# Reading an antibody interface with YdgT

The target is the transcription modulator YdgT from Enterobacteriaceae: MTVLDYLLKFRKISSLESLEKLFDHLNYSLTDTQEIVNMHRAADHRRAELVSGGKLFDVGQVPKSVWRFVQ

The starting antibody Fv, numbered sequentially along each chain: VH: QVQLVQSGAEVKKPGASVKVSCKASGYTSTRYAIHWVRQAPGQGLEWMGTILFLLGVTNYAQKFQGRVSMTRDTSTSTVYMELSSLRYEDTAVYYCARGKGGRGLFAPWYGPTVFHYWGQGTLVTVSS VL: QSVLTQPASVSGSPGQSITISCTGTSSEVSDDDFVSWYQQHPGKAPKLMIYEVSKRASGVSSRFSGSKSGNTASLTISGLQAEDEADYYCFSSLSPDRLVFGGGTKLTVL

A model of the two together, with the target as the first chain:
């Protein structure tokens, strides 16, 4: 699955709590390095969207000012 | 709590390679970046590259592309920086540094980079 | 050359305030770019003083403050003390592969 494929899965989720549950499940169950990298990139992107009140950003378009809150 | 302990000083000849280690301790999340910054005698700070610790993904400064390699060993919490084809102007103190880390793996690349923690520095001297 | 320009040196007397500037080229320091400041005493590793333009790092005196206007960031030290004598560097991450320090400023306390 691509970064976008994982992002679309995460976009069905509207809270950070539910996102982290799905993320932890995927992080435990995935074994392929490229899948893990793609999933982690998508999860970070969705974390950024959720801390921005659910605003959607295109991949690569999240501002630096938002990334401060993904920590 | 977080400590970065680097390997000892090195003396190298031109054309050789050097590999400097940086061991993280004091426990933290594995979702952090390690940056390498060097400082030639009497000069300023120069960023060389960054490694995202968990998956070993790297970005290098253009100046060092082709000469620098950064790797990590997750079992020992250690990062390595190797600089090849050494020249006299590579004589410098080499620092590792990192931010606070967090849940985001890639946030260290896209957010405002900050160097919260620094290693003690490793002097590399290139002389014939 | 660094894209972040700092004065080579500044000086002040104990108790005074001083300001160290960090100026990018007109296209390189923007509203979305953040600046951090590092203090370095001779023979020591750098120490984080200010991050995200104006936030003080843990344990840093309130005498240190940061600001940014246009393409210029400023570090201000009030109530200058002898221990403030050091080199100061600004820093910004322009892109994932372009992380840049300023050239550094030597602060002398007279």
């Amino acid at each position: 699955m691509t970064v976008l494929d994982y992002l679309l899965k995460f976009r069905k989720i509207s809270s950070l709590e539910s996102l982290e549950k799905l993320f932890d499940h995927l992080n435990y169950s995935l074994t392929d390095t490229q899948e893990i990298v793609n999933m982690h990139r998508a999860a970070d992107h969705r974390r950024a969207e959720l801390v921005s009140g659910g605003k959607l950003f295109d991949v690569g378009q999240v501002p630096k000012s938002v990334w401060r809150f993904v920590q | 709590q977080v400590q970065l302990v680097q390997s000892g000083a090195e003396v190298k000849k031109p054309g050789a390679s050097v590999k400097v280690s940086c061991k993280a301790s004091g426990y933290t999340s594995t979702r952090y970046a390690i940056h390498w910054v060097r400082q030639a005698p009497g000069q300023g700070l120069e960023w060389m590259g960054t490694i995202l610790f968990l998956l070993g993904v790297t970005n290098y400064a253009q100046k060092f592309q082709g000469r620098v390699s950064m790797t990590r060993d997750t079992s020992t919490s250690t990062v390595y920086m190797e600089l090849s084809s050494l020249r006299y102007e590579d004589t410098a103190v080499y620092y590792c540094a990192r931010g606070k880390g967090g849940r985001g793996l890639f946030a260290p690349w896209y957010g405002p980079t900050v160097f919260h923690y620094w290693g003690q520095g490793t002097l590399v001297t290139v002389s014939s | 050359q660094s894209v972040l320009t700092q004065p080579a040196s500044v000086s002040g007397s104990p108790g005074q305030s001083i300001t160290i500037s960090c100026t990018g080229t007109s296209s390189e320091v923007s509203d979305d770019d953040f600046v951090s400041w590092y203090q370095q005493h001779p023979g020591k590793a750098p120490k984080l003083m200010i991050y995200e333009v104006s936030k003080r790092a843990s344990g840093v005196s309130s005498r240190f403050s940061g600001s940014k206007s246009g393409n210029t960031a400023s570090l201000t030290i009030s109530g200058l003390q002898a221990e403030d004598e050091a080199d100061y560097y600004c820093f910004s991450s322009l892109s994932p592969d372009r992380l840049v320090f300023g050239g550094g400023t030597k602060l002398t306390v007279l």

The effect of every substitution is inferred from computed structures, so poses and outcomes alike are predictions, not measurements.

## The CDR-H3 loop

Problem: What happens when heavy-chain A107->S and P112->K enter CDR-H3 together?

Solution: Predicted binding is weaker, and the starting design remains the incumbent, the best so far. There, A107 rests on target V70 and P112 on target R68. The mutant has no reliable pose. Added polarity beside valine or positive charge beside arginine could each be responsible.

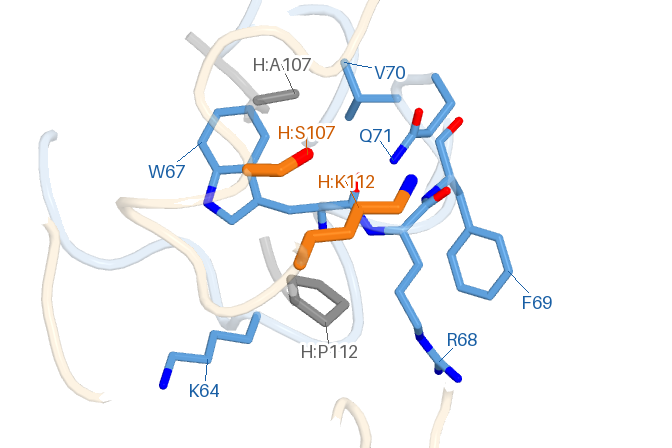
Heavy-chain A107->S and P112->K laid onto the earlier pose, with old side chains gray, new ones orange and target residues, including R68 and V70, blue. Dashes in these pictures mark polar contacts in a single prediction; a bond that most other predictions lack is treated as absent in the text.

Problem: How does the loop respond to heavy-chain F106->V with Y110->R?

Solution: The pair is predicted to be damaging. F106 lies against target H40 and R41, with a backbone hydrogen bond to D44, while Y110 meets target W67. The mutant cannot be placed with confidence. Lost aromatic packing is a plausible cause, though neither ring is tested alone here.

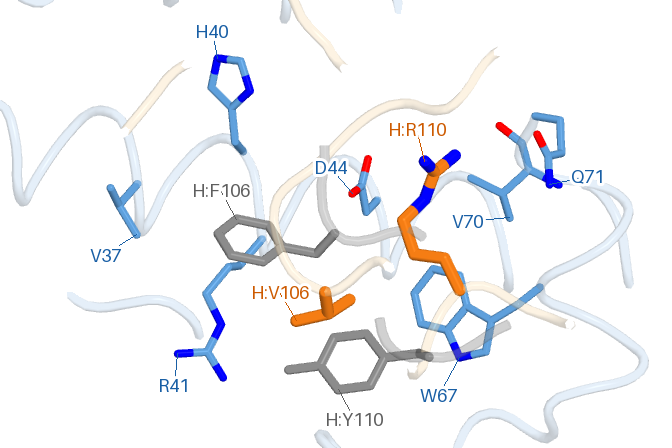
Heavy-chain F106->V and Y110->R laid onto the earlier pose, near target H40, R41, D44 and W67.

Problem: What does heavy-chain G111->L do on its own?

Solution: The calculation disfavors it. Glycine only grazes target K64 and W67, and with leucine the pose becomes uncertain. The position may lack room for a side chain, or need backbone angles that glycine adopts most easily.

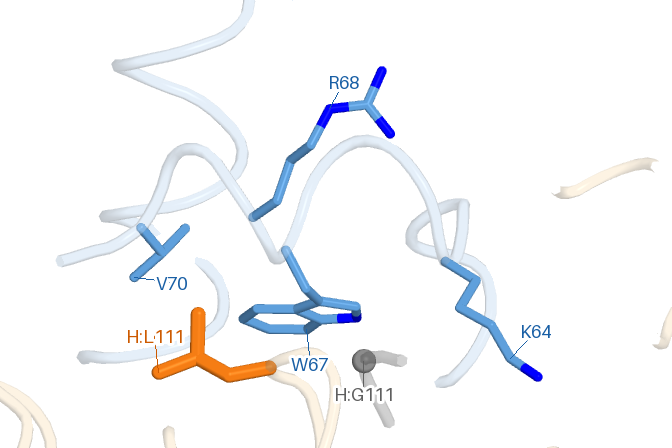
Heavy-chain G111->L near target K64, W67, R68 and V70.

## CDR-H3 and the surrounding loops

Problem: What follows from heavy-chain R31->L in CDR-H1 and light-chain D32->L in CDR-L1?

Solution: The result is a predicted loss. R31 contacts target F23 but sits near the like-charged R47. D32 touches target K64 and hydrogen-bonds to the backbone of K64 and S65. No dependable pose emerges for the mutant. Any relief from repulsion may be outweighed by losing polar side chains.

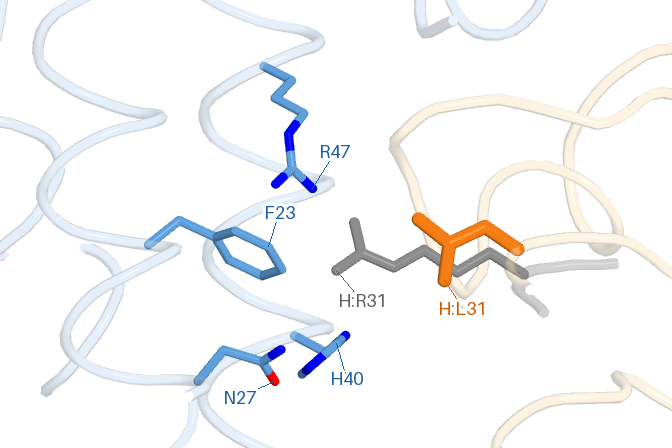
Heavy-chain R31->L near target F23, N27, H40 and R47.

Problem: How do heavy-chain L55->V in CDR-H2 and light-chain E52->Y in CDR-L2 fare?

Solution: They are predicted to be tolerated, with no clear gain, so the incumbent stays. Leucine reaches target I36 and V37, while the shorter valine reaches only V37. Tyrosine keeps glutamate's packing against target R68 without its salt bridge. Neither lost contact appears essential, unless the substitutions offset each other.

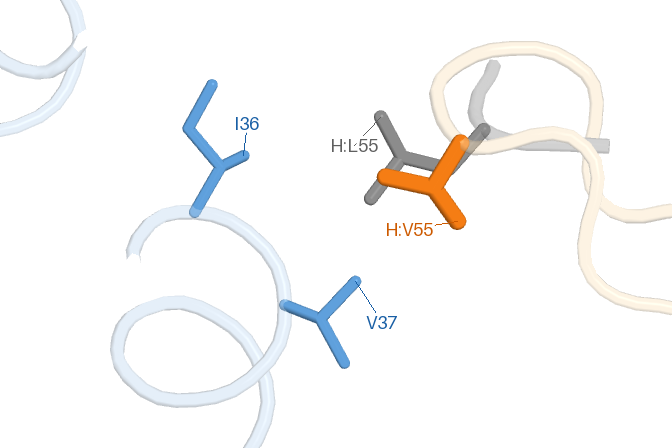
Heavy-chain L55->V beside target I36 and V37.

Problem: What comes of heavy-chain I34->M in CDR-H1 with G104->A in CDR-H3?

Solution: The modelled interface improves, and this mutant becomes the incumbent. Position 34 has no consistent target contact in either form. G104 brushes target D44, R47 and V70, whereas A104 forms a backbone-to-backbone hydrogen bond with target Q71. Heavy-chain R103 also gains packing on target F23, and heavy-chain R31 no longer sits close to target R47. Alanine may steady the loop, but methionine could contribute indirectly.

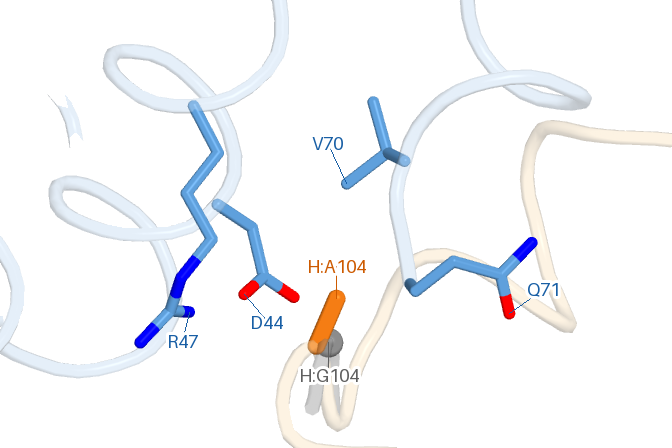
Heavy-chain G104->A near target D44, R47, V70 and Q71.

## The light-chain side

Problem: What is the effect of light-chain F34->R in CDR-L1?

Solution: Predicted binding weakens. Phenylalanine spans target K64, S65 and R68. Arginine contacts only K64, hydrogen-bonding to its backbone but bringing like charges together. Light-chain D32 gains a salt bridge with target R68, yet heavy-chain L55 and R103 lose packing on target H40 and F23, respectively. The new polar contacts apparently fail to compensate.

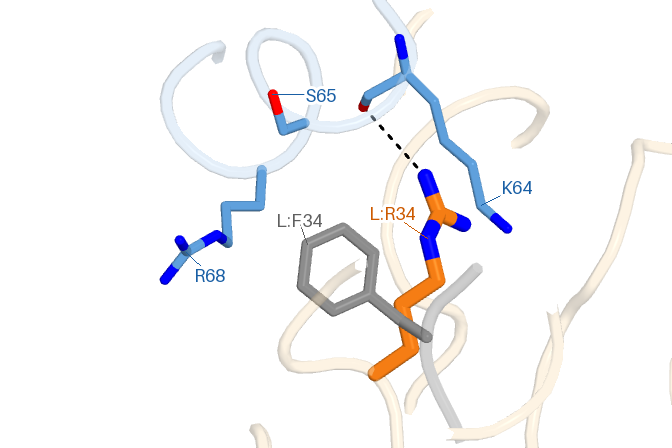
Light-chain F34->R beside target K64, S65 and R68.

Problem: Where does heavy-chain F106->M, combined with light-chain E52->V, lead?

Solution: It leads to a large predicted loss and an unresolved pose. In the incumbent, F106 covers target H40 and R41, while E52 now hardly reaches target R68. That makes the missing ring the likelier cause, although the pair does not isolate it.

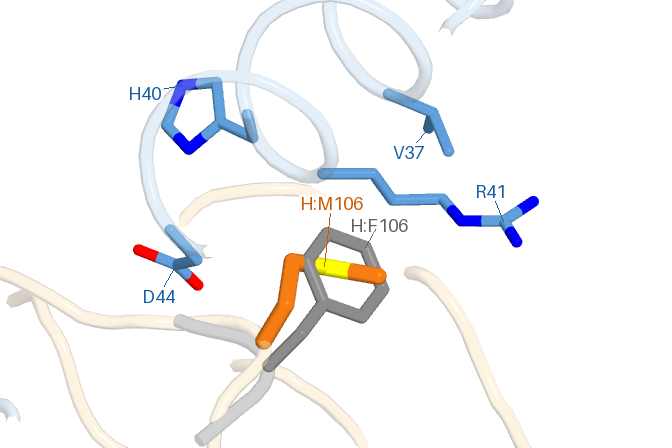
Heavy-chain F106->M near target V37, H40, R41 and D44.

Problem: What about two light-chain valines, F34->V in CDR-L1 and L94->V in CDR-L3?

Solution: The modelled interface deteriorates. V34 keeps target K64 but gives up S65 and R68, while position 94 skims target K64 either way. Heavy-chain L55 and R103 again lose their packing on target H40 and F23. Valine may be too small to stand in for the ring.

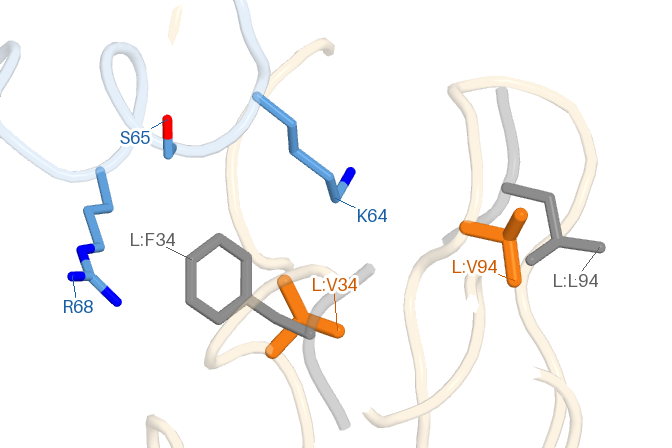
Light-chain F34->V and L94->V near target K64, S65 and R68.

## CDR-H2 and the middle of CDR-H3

Problem: What does heavy-chain L52->I, an exchange of isomers in CDR-H2, do?

Solution: Predicted binding is much stronger, making this the new incumbent. Neither residue holds a steady contact with the target. Elsewhere, heavy-chain F106 gains packing on target D44, and heavy-chain L55 loses target I36. These small shifts do not explain so large a gain. Isoleucine branches nearer the backbone and may change how the loops are supported.

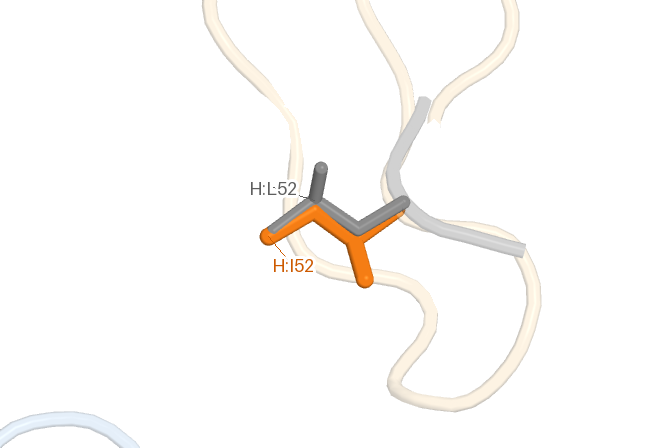
Heavy-chain L52->I, with no target residue near enough to be drawn.

Problem: How does CDR-H3 take heavy-chain L105->K with Y110->Q?

Solution: The calculation strongly disfavors the pair. L105 sits against target H40 and makes a backbone hydrogen bond to D44. Y110 lies on target W67 and, in this incumbent, hydrogen-bonds to R41. The mutant's placement is unreliable, perhaps because flexible polar side chains replace two packing surfaces.

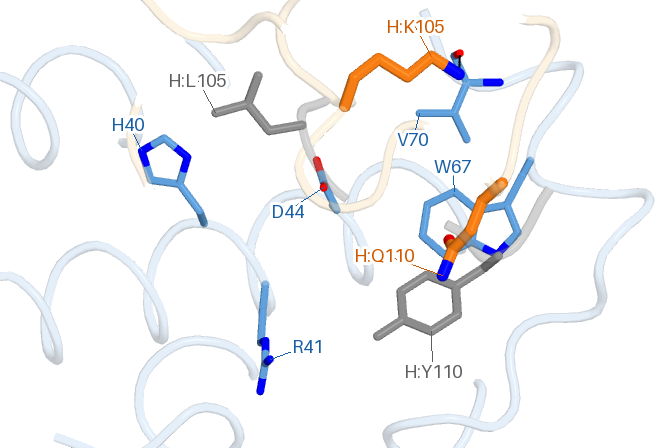
Heavy-chain L105->K and Y110->Q near target H40, R41, D44 and W67.

Problem: What changes with heavy-chain R103->K in CDR-H3?

Solution: Predicted binding is about the same, and the incumbent keeps arginine. Both residues form salt bridges with target E20 and D24 and lean on F23. Arginine's charge lies near target R47, whereas lysine packs against that residue. A positive charge on a long side chain seems sufficient.

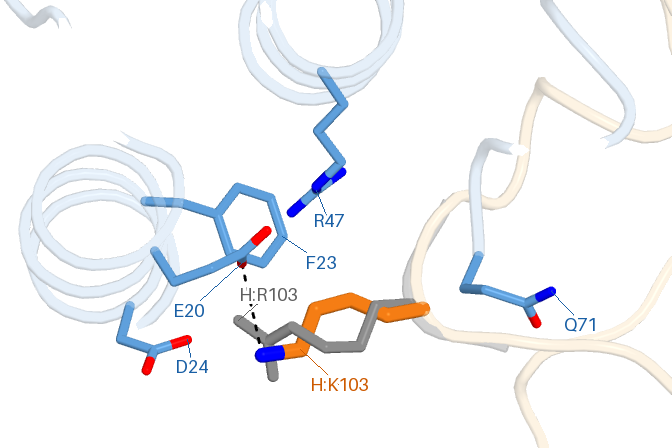
Heavy-chain R103->K among target E20, F23, D24 and R47.

Problem: And what of heavy-chain R103->G together with light-chain F34->Q?

Solution: This mutant is predicted to be severely damaging, and its pose is uncertain. Glycine cannot supply arginine's salt bridges to target E20 and D24 or its packing on F23. Glutamine replaces a ring lying against target K64 and R68. Either loss could matter.

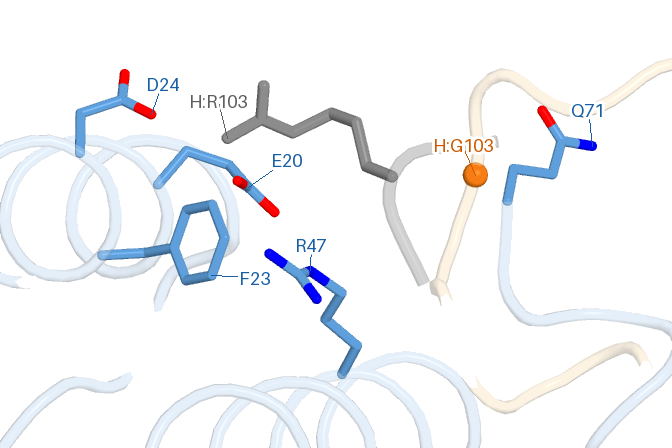
Heavy-chain R103->G near target E20, F23, D24 and R47.

Problem: What does adding a hydroxyl through heavy-chain F106->Y bring?

Solution: It brings a predicted loss. Tyrosine retains the packing on target H40, R41 and D44 and the backbone hydrogen bond to D44, so the contacts offer no explanation. One possibility is the cost of partly burying a hydroxyl without a partner.

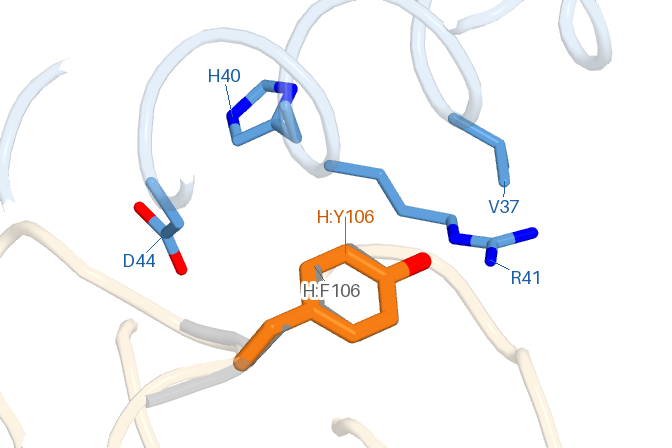
Heavy-chain F106->Y beside target V37, H40, R41 and D44.

Problem: How do two heavy-chain aspartates, L55->D and G111->D, affect the design?

Solution: The modelled interface deteriorates sharply. D55 keeps target V37 but loses H40, and D111 lacks even glycine's faint touch on target K64 and W67. Heavy-chain V57 leaves target V37, and heavy-chain R103 loses target F23 and D24. Heavy-chain R31 gains contacts with target H40 and D44 but approaches R47. Charge on a nonpolar patch, a distorted loop, or both may drive this rearrangement.

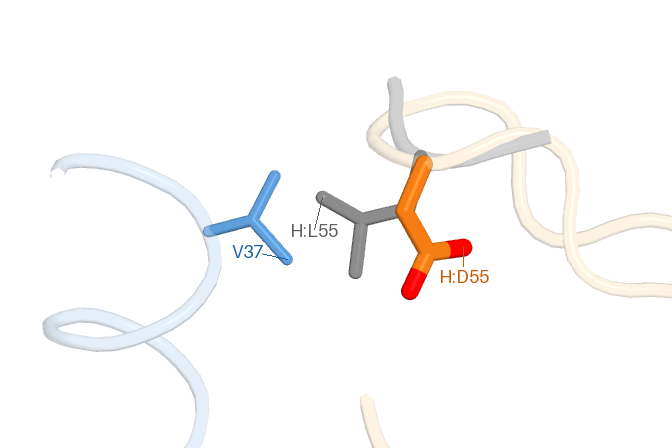
Heavy-chain L55->D beside target V37, with the old binder laid onto the new pose.

## Around the CDR-H3 aromatics

Problem: What results from heavy-chain G99->D and W109->Q, both in CDR-H3?

Solution: The pair is predicted to be advantageous and joins the incumbent. Position 99 has no persistent target contact before or after, and glutamine drops tryptophan's marginal contact with target R41. Meanwhile, heavy-chain A104 gains packing on target V70 and Q71. This suggests an indirect effect on loop shape, which cannot be assigned to either substitution alone.

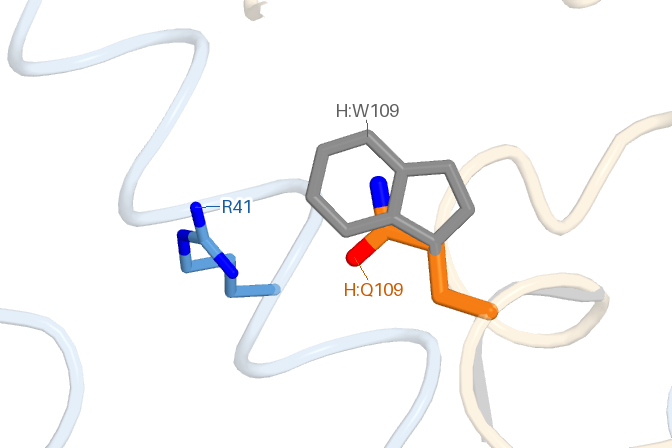
Heavy-chain W109->Q near target R41.

Problem: How does heavy-chain R31->L with F106->W compare?

Solution: Predicted binding is weaker. R31 touches target F23 and hydrogen-bonds to H40, and leucine does neither. W106 preserves phenylalanine's contacts with target H40, R41 and D44 and adds packing on D44. The missing arginine or the bulkier ring could account for the loss.

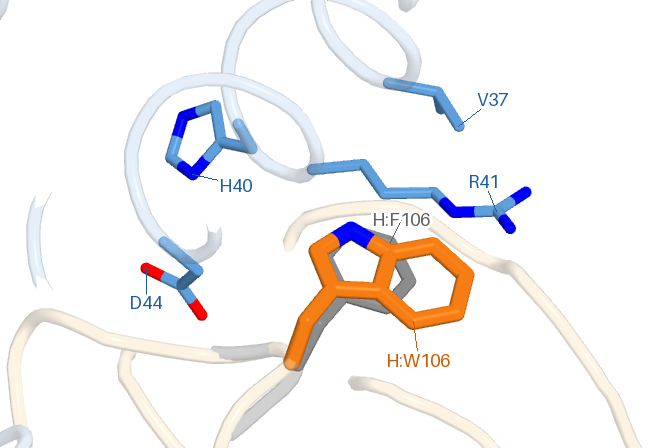
Heavy-chain F106->W beside target V37, H40, R41 and D44.

Problem: What happens with heavy-chain F106->N alone?

Solution: There is a large predicted loss, with no trustworthy pose. Asparagine could in principle keep the backbone hydrogen bond to target D44, so the likely deficit is the ring's broad contact with target H40 and R41.

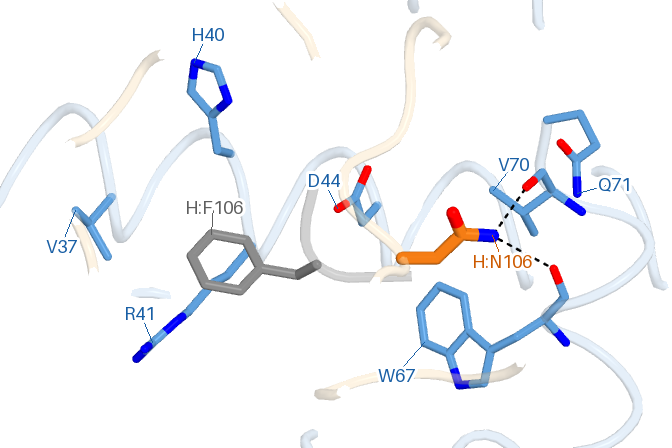
Heavy-chain F106->N near target V37, H40, R41 and D44.

## The whole interface

The best design carries heavy-chain I34->M, L52->I, G99->D, G104->A and W109->Q, with the light chain unchanged. Its predicted binding is much stronger than the starting design's, and its interface is modelled with confidence.

Its sequence: VH: QVQLVQSGAEVKKPGASVKVSCKASGYTSTRYAMHWVRQAPGQGLEWMGTIIFLLGVTNYAQKFQGRVSMTRDTSTSTVYMELSSLRYEDTAVYYCARDKGGRALFAPQYGPTVFHYWGQGTLVTVSS VL: QSVLTQPASVSGSPGQSITISCTGTSSEVSDDDFVSWYQQHPGKAPKLMIYEVSKRASGVSSRFSGSKSGNTASLTISGLQAEDEADYYCFSSLSPDRLVFGGGTKLTVL

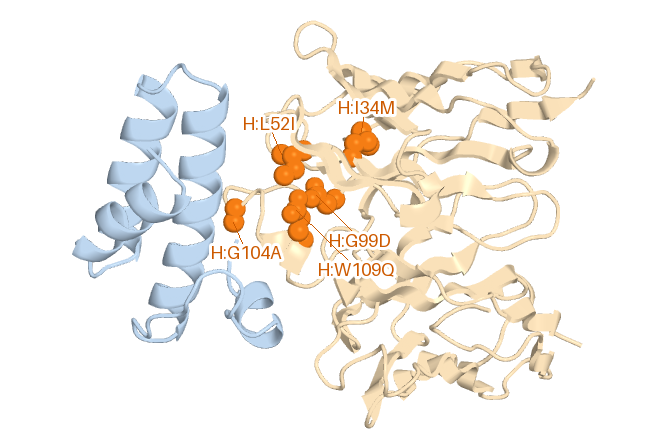
The final complex, with the target pale blue, the binder pale orange and side chains that differ from the start as orange spheres.

The predictions favor an interface centered on CDR-H3. Heavy-chain L105 and F106 pack against target H40 and, with A107, direct backbone hydrogen bonds to target D44. Phenylalanine is preferred at 106, where even tyrosine is disfavored. Heavy-chain 103 suits arginine or lysine, facing target E20 and D24. Heavy-chain A104, A107, Y110 and P112 supply small nonpolar side chains and rings against target W67, R68, V70 and Q71, though these positions are tested only in pairs.

Around that center, the calculation favors light-chain F34 across target K64, S65 and R68, with light-chain D33 pairing with target K64. Paired substitutions also suggest keeping heavy-chain R31, and leucine or valine at heavy-chain 55 against target V37.

The predictions argue against replacing the contacting aromatics with small or polar residues, adding positive charge beside target K64 or R68, and replacing heavy-chain G111. Every predicted gain comes from positions that begin with little or no target contact, which favors preserving the main contacts while varying the residues that support them.